# A minibinder on the helical face of an ArsR/SmtB transcription factor

The binder covered a largely hydrophobic surface, edged with charged residues, where the N-terminal helices of a Dyadobacter ArsR/SmtB family transcription factor met its C-terminal end. The binder had 93 residues and made most of its contacts through helices 4 and 5. All structures and binding effects here were computed, not measured.

Target: MTERILTEEDKTKIISSVYSNVKKLKIATSIHALKESTADELSERTGIKANLITMYLKEMEQAGIMVSRRESYYIHYSLTDFGKKIVTLFN

Starting binder: SRERRRRKAAAIAESAIENAFNGEVDESLIEEVLELLEGEDAEEFLRLARKNRGNPLKFAFIIFYYGSQFLSREEIEKYASLLVKGLDKAEAQ

A model of the two together, with the target as the first chain:
Amino acid sequence: MTERILTEEDKTKIISSVYSNVKKLKIATSIHALKESTADELSERTGIKANLITMYLKEMEQAGIMVSRRESYYIHYSLTDFGKKIVTLFN
Amino acid sequence: SRERRRRKAAAIAESAIENAFNGEVDESLIEEVLELLEGEDAEEFLRLARKNRGNPLKFAFIIFYYGSQFLSREEIEKYASLLVKGLDKAEAQ
């Protein structure tokens, strides 16, 4: 298992990304519950419009709360280790 | 006004964070945050805040999160930084 050491600044940026919009937490908790998810699945599960979902996913991935992988025609999102820590604070 | 809501959200966040560093929870902050929220956000906030009132750090994260939509970018980064320090301290055991 490869652990990446995050600085306080790195962690602050991740939290700040999630804390800019309450819908981002809803998306992140949905991904955590599903282990991995696509934008369409998240739109259906959360009721948030697909174009908004895509924008939030890109922002959260850029901040470091999630990672993506391509499988065929779909992009699948899952949480980073630190992303999981943040989401579970809200359990 | 926007500025009044921002000042209120900032005061709430600062109080919650200070309380958490003292190992305390001030449940009166729940009502103050509710004054800023509507609908589904208010319902989910209430559930989470009540569930976690036994954990000062989690409670402060929840209070800060639901007030954060009214904060400036600089305020979000400041309060996030403080909460990261709290999270790291809690994990250092």
């Amino acid at each position: 298992m490869t652990e990446r050491i995050l600085t306080e600044e790195d962690k602050t940026k991740i939290i700040s990304s999630v804390y800019s919009n309450v819908k981002k937490l809803k998306i992140a908790t949905s991904i955590h519950a599903l282990k991995e998810s696509t934008a369409d699945e998240l739109s259906e599960r959360t009721g948030i419009k697909a174009n908004l979902i895509t924008m939030y996913l890109k922002e959260m991935e850029q901040a470091g709360i999630m990672v993506s992988r391509r499988e065929s025609y779909y992009i699948h999102y899952s949480l980073t280790d630190f992303g999981k820590k943040i989401v579970t604070l809200f359990n | 006004s926007r500025e009044r809501r921002r000042r209120k959200a900032a005061a709430i966040a600062e109080s919650a964070i200070e309380n958490a560093f003292n190992g305390e929870v001030d449940e009166s902050l729940i009502e103050e945050v509710l004054e800023l929220l509507e609908g589904e956000d208010a319902e989910e906030f209430l559930r989470l805040a009540r569930k976690n009132r036994g954990n000062p750090l989690k409670f402060a994260f929840i209070i800060f999160y639901y007030g954060s939509q009214f904060l400036s970018r600089e305020e979000i980064e400041k309060y996030a930084s403080l909460l990261v320090k709290g999270l790291d301290k809690a994990e250092a055991q």

Each design was made by changing the parent, the best binder up to that point, and was compared with it.

## Helix 4 and the target's Y19

Y66D replaced a helix 4 tyrosine that had no steady target contact. The binder bearing it was predicted to stick far worse than the parent. No reliable pose emerged, perhaps because aspartate, a poor helix former, unsettled this contact-bearing helix.

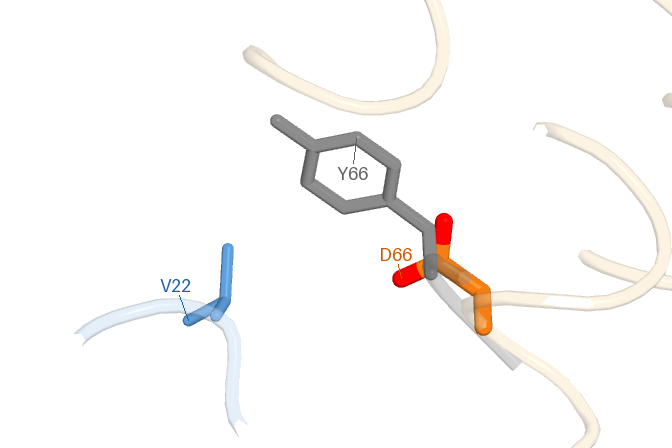
Y66D near target V22, with the old side chain gray, the new one orange and target residues blue. The close-ups each come from a single predicted structure, whose polar contacts are dashed; some don't hold up in repeat predictions, and the text doesn't count them.

Y65H changed a ring that lay against target V18, Y19, V22, L25 and F90 and hydrogen-bonded to the V22 backbone. According to the prediction, the binder held the target better, and this became the parent. Histidine gave up V18, kept the other packing and bonded to the Y19 backbone instead. The smaller polar ring probably fitted more comfortably, and binder S68 and I76 now rested on target S20.

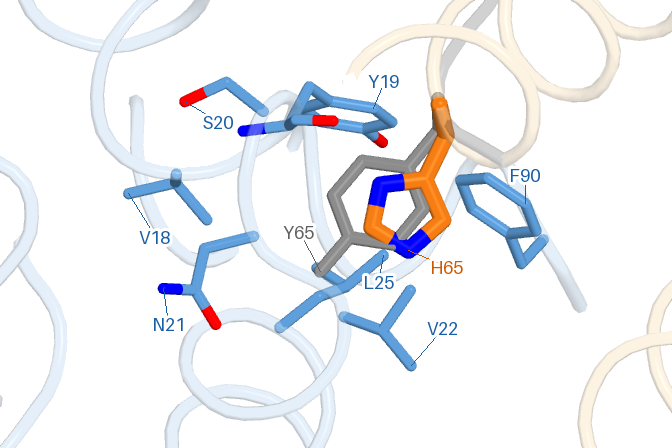
Y65H with target V18, Y19, S20, N21, V22, L25 and F90.

S68A removed a hydroxyl from a residue that touched target S20 and hydrogen-bonded to the Y19 and S20 backbone. Predicted binding improved, and the change was kept. Alanine still sat against S20. Its helix preference and lower desolvation cost may have outweighed the lost bonds.

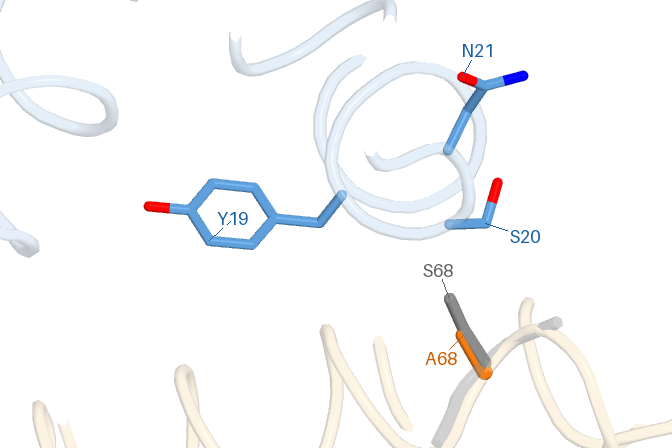
S68A with target Y19, S20 and N21.

## Across helices 4 and 5

Y66F/G67L/A80G altered two residues without steady target contacts, plus an alanine resting on target I15 and S16. The modelled grip was far looser than the parent's. The binder found no convincing placement, and the blame could not be divided among the changes.

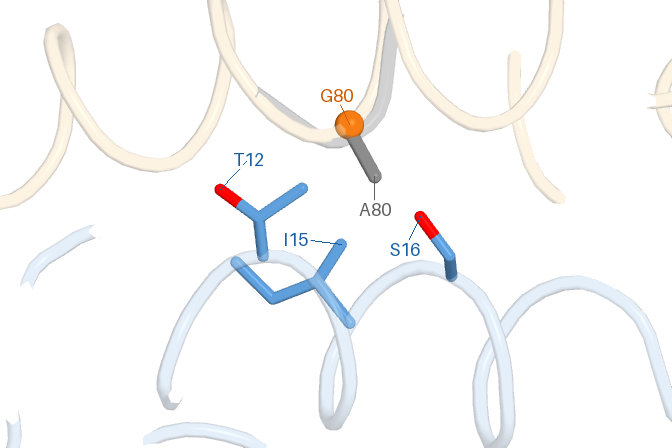
A80G with target T12, I15 and S16.

F61N/D88E/E91A involved both the centre and the rim. F61 had packed against target I15, Y19 and L89, D88 had paired with target K11 close to the like-charged E8, and E91 had paired with target K85. This binder was expected to stick far worse, and its pose was uncertain. Losing the central aromatic ring was a plausible cause, though it was not tested alone.

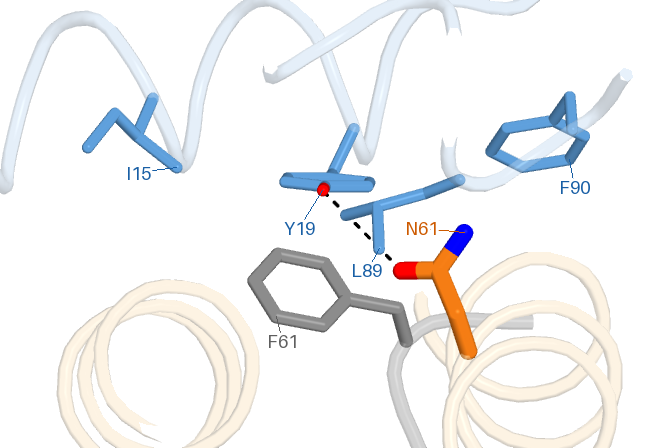
F61N with target I15, Y19, L89 and F90.

In L46K/E77D/A80G, L46 had no steady target contact, E77 grazed target T12 and S16, and A80 lay on target I15 and S16. The prediction made the binder far worse at holding on. With no dependable pose, contacts offered no explanation.

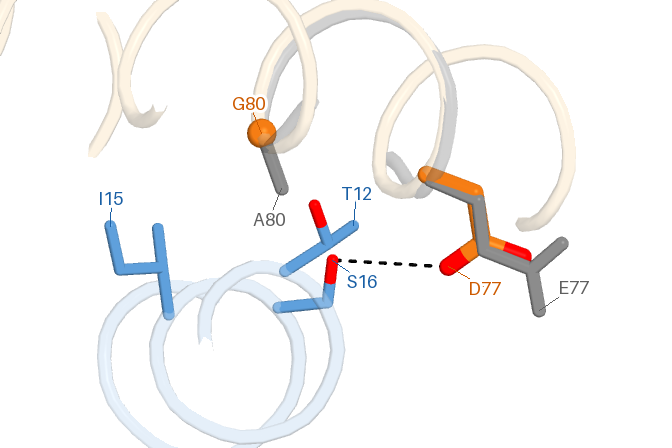
A80G and E77D with target T12, I15 and S16.

## Helix 5 along the target's first helix

A80G alone removed the methyl group facing target I15 and S16. Computed binding worsened sharply. Glycine only brushed I15, and binder V84 and K85 lost their contacts with target E8. In this parent, the methyl apparently helped seat helix 5, so its loss may also have hurt the earlier combinations.

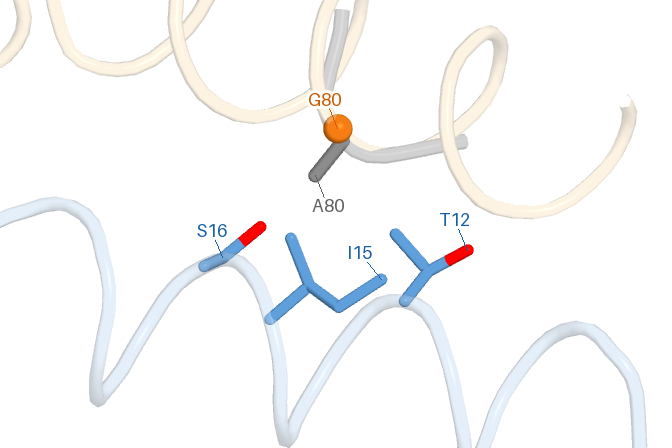
A80G with target T12, I15 and S16.

D88N neutralized the aspartate that paired with target K11 beside target E8. The predicted grip was about as tight as before, and the parent stayed. Asparagine hydrogen-bonded to both residues, so relief from repulsion probably offset the lost salt bridge.

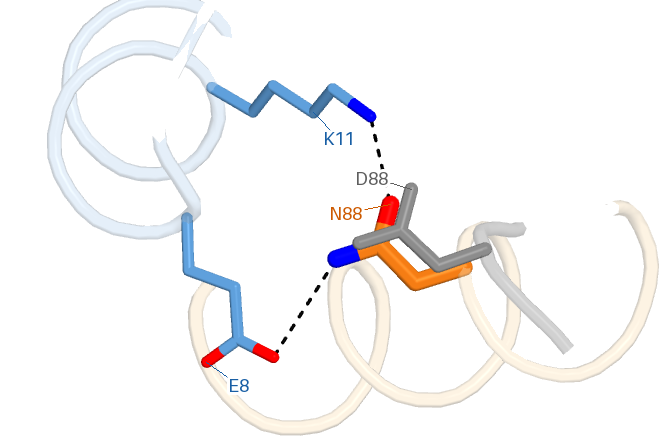
D88N with target E8 and K11.

L83A shortened a leucine with no steady target contact. The resulting binder was predicted to stick far worse. Alanine made no steady contact either, but binder F61 and V84 both lost target I15, while contacts appeared with target V22 and N91. The leucine probably supported the side chains around it.

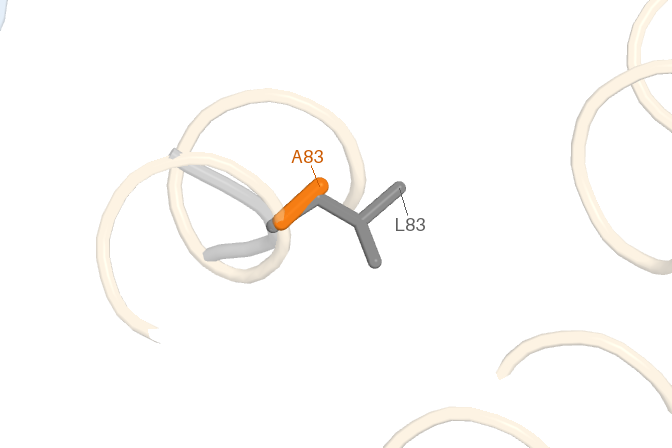
L83A, with no target residue close enough to be drawn.

E77L replaced the glutamate that skimmed target T12 and S16. By prediction, the binder held no better or worse, and the change was not kept. Leucine touched the same residues just as lightly, suggesting that the interface asked little of this position.

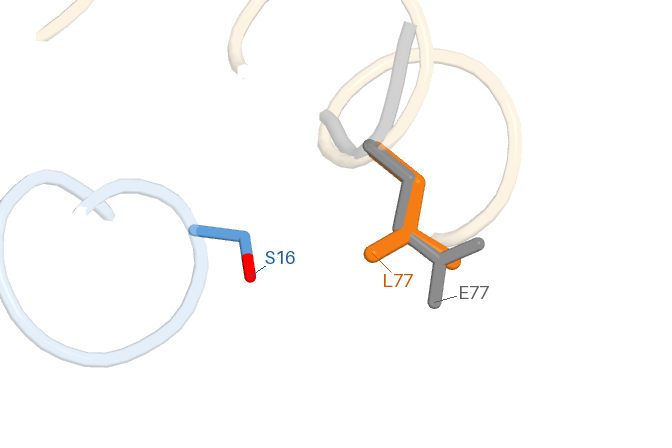
E77L with target S16.

## The patch around target V22

H65L/I76V/E91R changed the histidine bonded to the target Y19 backbone, an isoleucine lying on target S16 and S20, and the partner of target K85. Modelled binding fell steeply, leaving no trustworthy pose. Leucine could not make the side-chain hydrogen bond, valine had less reach and arginine would have faced a like charge, so any of them may have contributed.

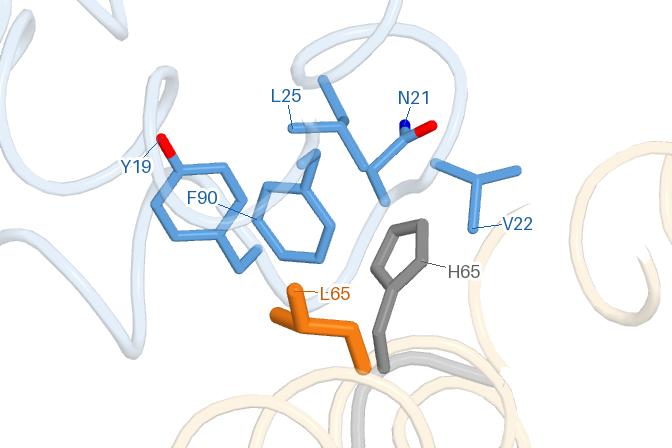
H65L with target Y19, N21, V22, L25 and F90.

H65F changed only the histidine, which besides its hydrogen bond had packed on target Y19, V22, L25 and F90. The expected grip was far looser than the parent's. Phenylalanine covered all these residues and regained target V18, but made no hydrogen bond. Since tyrosine and histidine had each bonded to the target backbone, the site seemed to need a polar atom on the ring.

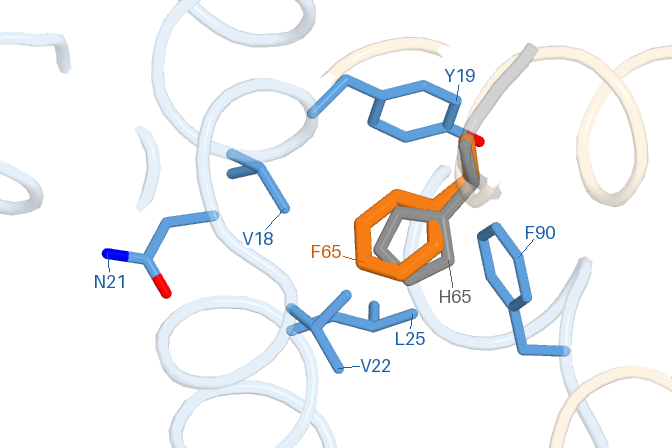
H65F with target V18, Y19, N21, V22, L25 and F90.

## The rim and the flanks of the interface

K89I replaced a binder lysine that made no steady target contact. This binder was predicted to stick as well as the parent, which was retained. Isoleucine also stayed clear, and binder K51 lost its contact with target N91 at no evident cost.

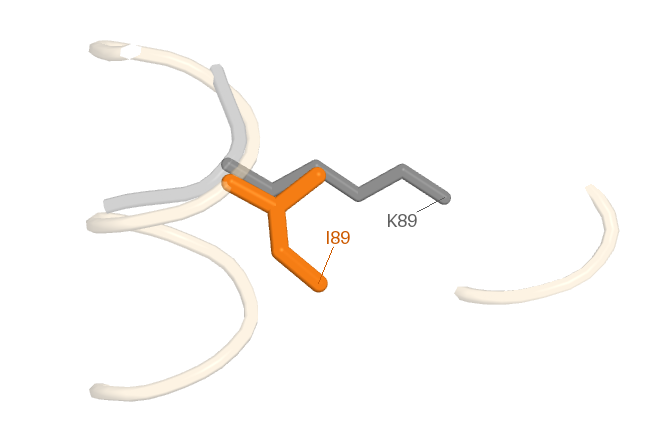
K89I, with no target residue close enough to be drawn.

E14I/E77L/G86A combined two positions lacking steady target contacts with the glutamate that grazed target T12 and S16. The prediction had the binder holding better, and all three changes were carried forward. None added a direct contact, but binder L48 and K51 engaged target N91, and binder L57 reached target L89, while binder I62 and V84 lost some packing. E77L had been neutral alone, so the gain may have come from I14 or A86 firming up the fold, as alanine often does when it replaces a helical glycine.

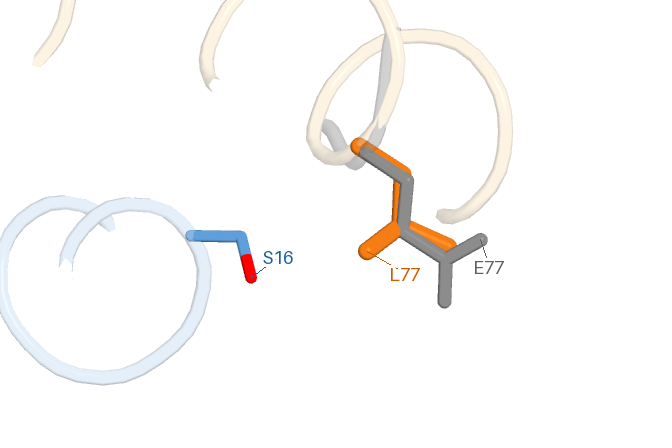
E77L with target S16.

K58R/A68V enlarged residues resting on target L89 and S20, respectively. Computed binding worsened greatly. Both kept their partners, but the newly gained contacts of binder L48, K51 and L57 disappeared. Either the bulkier arginine or the branched valine could have shifted the binder.

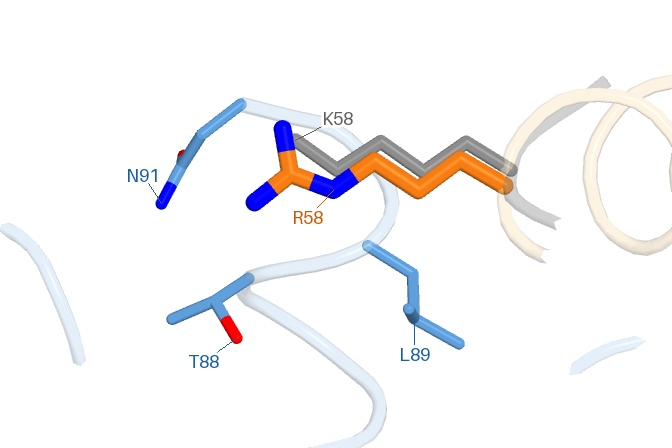
K58R with target T88, L89 and N91.

I62V/A68Y/A80W trimmed a residue just touching target F90 and put large rings in place of the alanines facing target S20 and target I15 and S16. The modelled grip was far looser, with no credible pose. Crowding where the helices approached closely was the likely reason, although no change was isolated.

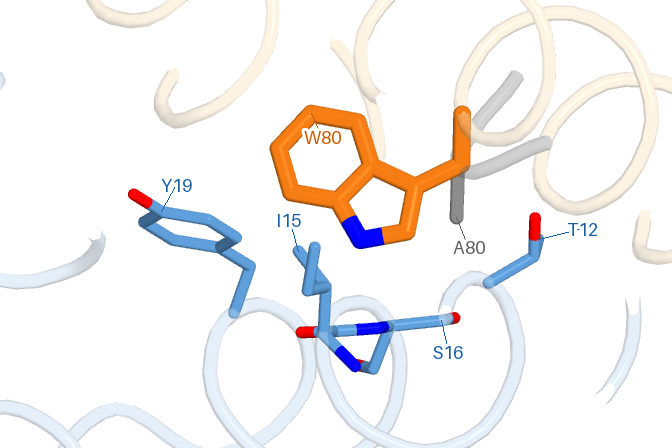
A80W with target T12, I15, S16 and Y19.

## Helix 5 and its charged partners

E91D shortened the glutamate that packed against and paired with target K85. The binder bearing it was expected to stick about as well, and the parent was unchanged. Aspartate lost the packing but kept the salt bridge, suggesting that length mattered little.

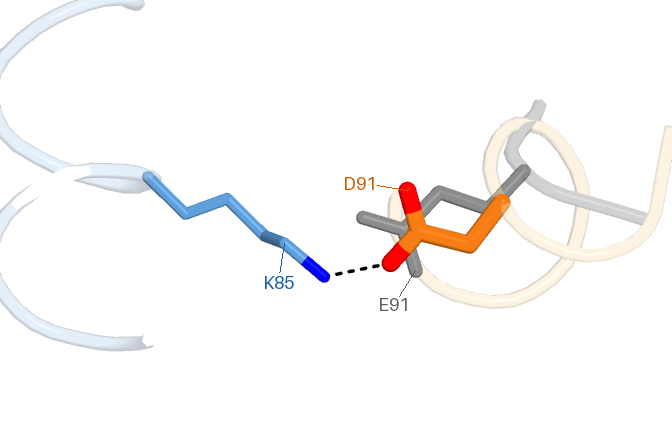
E91D with target K85.

A80G/D88N removed the methyl on target I15 and S16 together with the charge beside target K11 and E8. According to the prediction, the binder held better, and both changes were kept. Glycine lightly touched target T12, I15 and S16, and asparagine hydrogen-bonded to target E8, which lost its salt bridge to binder K85. Binder I76 gained a backbone hydrogen bond to target S16, and binder L83 reached target I15, as though helix 5 had settled closer. On an earlier parent, A80G had been very damaging and D88N neutral, so the gain probably depended on their pairing, on the intervening E14I/E77L/G86A, or on both.

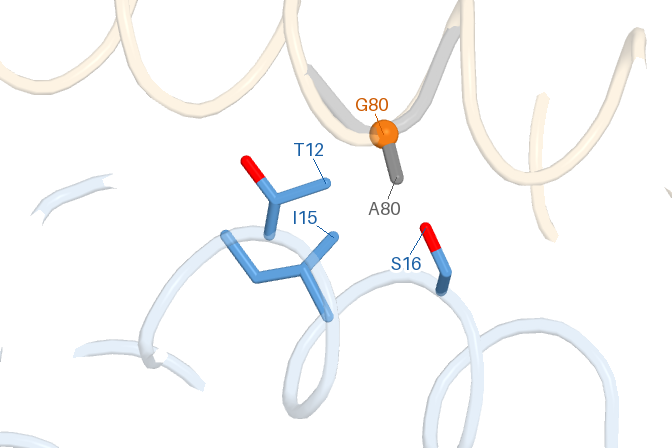
A80G with target T12, I15 and S16.

## What this surface wanted

That design was the best overall. It carried E14I/Y65H/S68A/E77L/A80G/G86A/D88N and was predicted to bind far better than the starting binder, with a confidently modelled interface.

Final binder: SRERRRRKAAAIAISAIENAFNGEVDESLIEEVLELLEGEDAEEFLRLARKNRGNPLKFAFIIFHYGAQFLSREEILKYGSLLVKALNKAEAQ

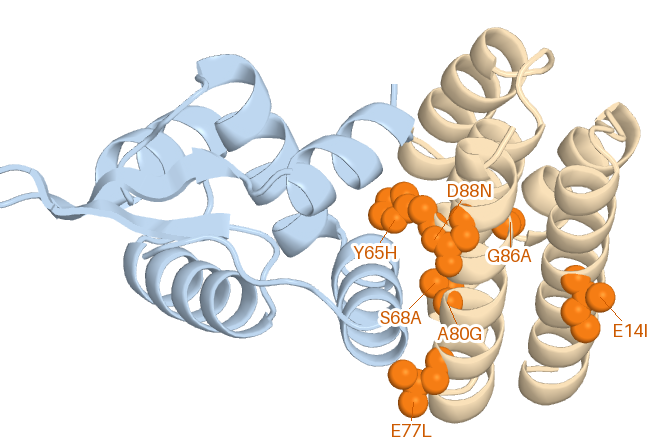
The final complex, with the target pale blue, the binder pale orange and side chains that differ from the start as orange spheres.

The predictions favored a hydrophobic centre, with binder F61 and F64 on target Y19, F61 and L83 on target I15, and L48, L57, I62 and L87 against the target's C-terminal end. At binder position 65 they favored a ring that could both pack and hydrogen-bond to the target backbone, with histidine ahead of tyrosine and phenylalanine to be avoided.

Small side chains were preferred where the helices came close: alanine at binder position 68, and alanine or glycine at 80, with glycine succeeding only alongside N88 in the later parent. At the rim, either acid at binder position 91 suited target K85, and neutral asparagine at 88 suited target E8, while positions 77 and 89 tolerated hydrophobic replacements. The predictions argued against combinations adding bulk at 68 or 80, and against aspartate at 66 or alanine at 83, where residues with no steady target contact at the outset had proved sensitive to change.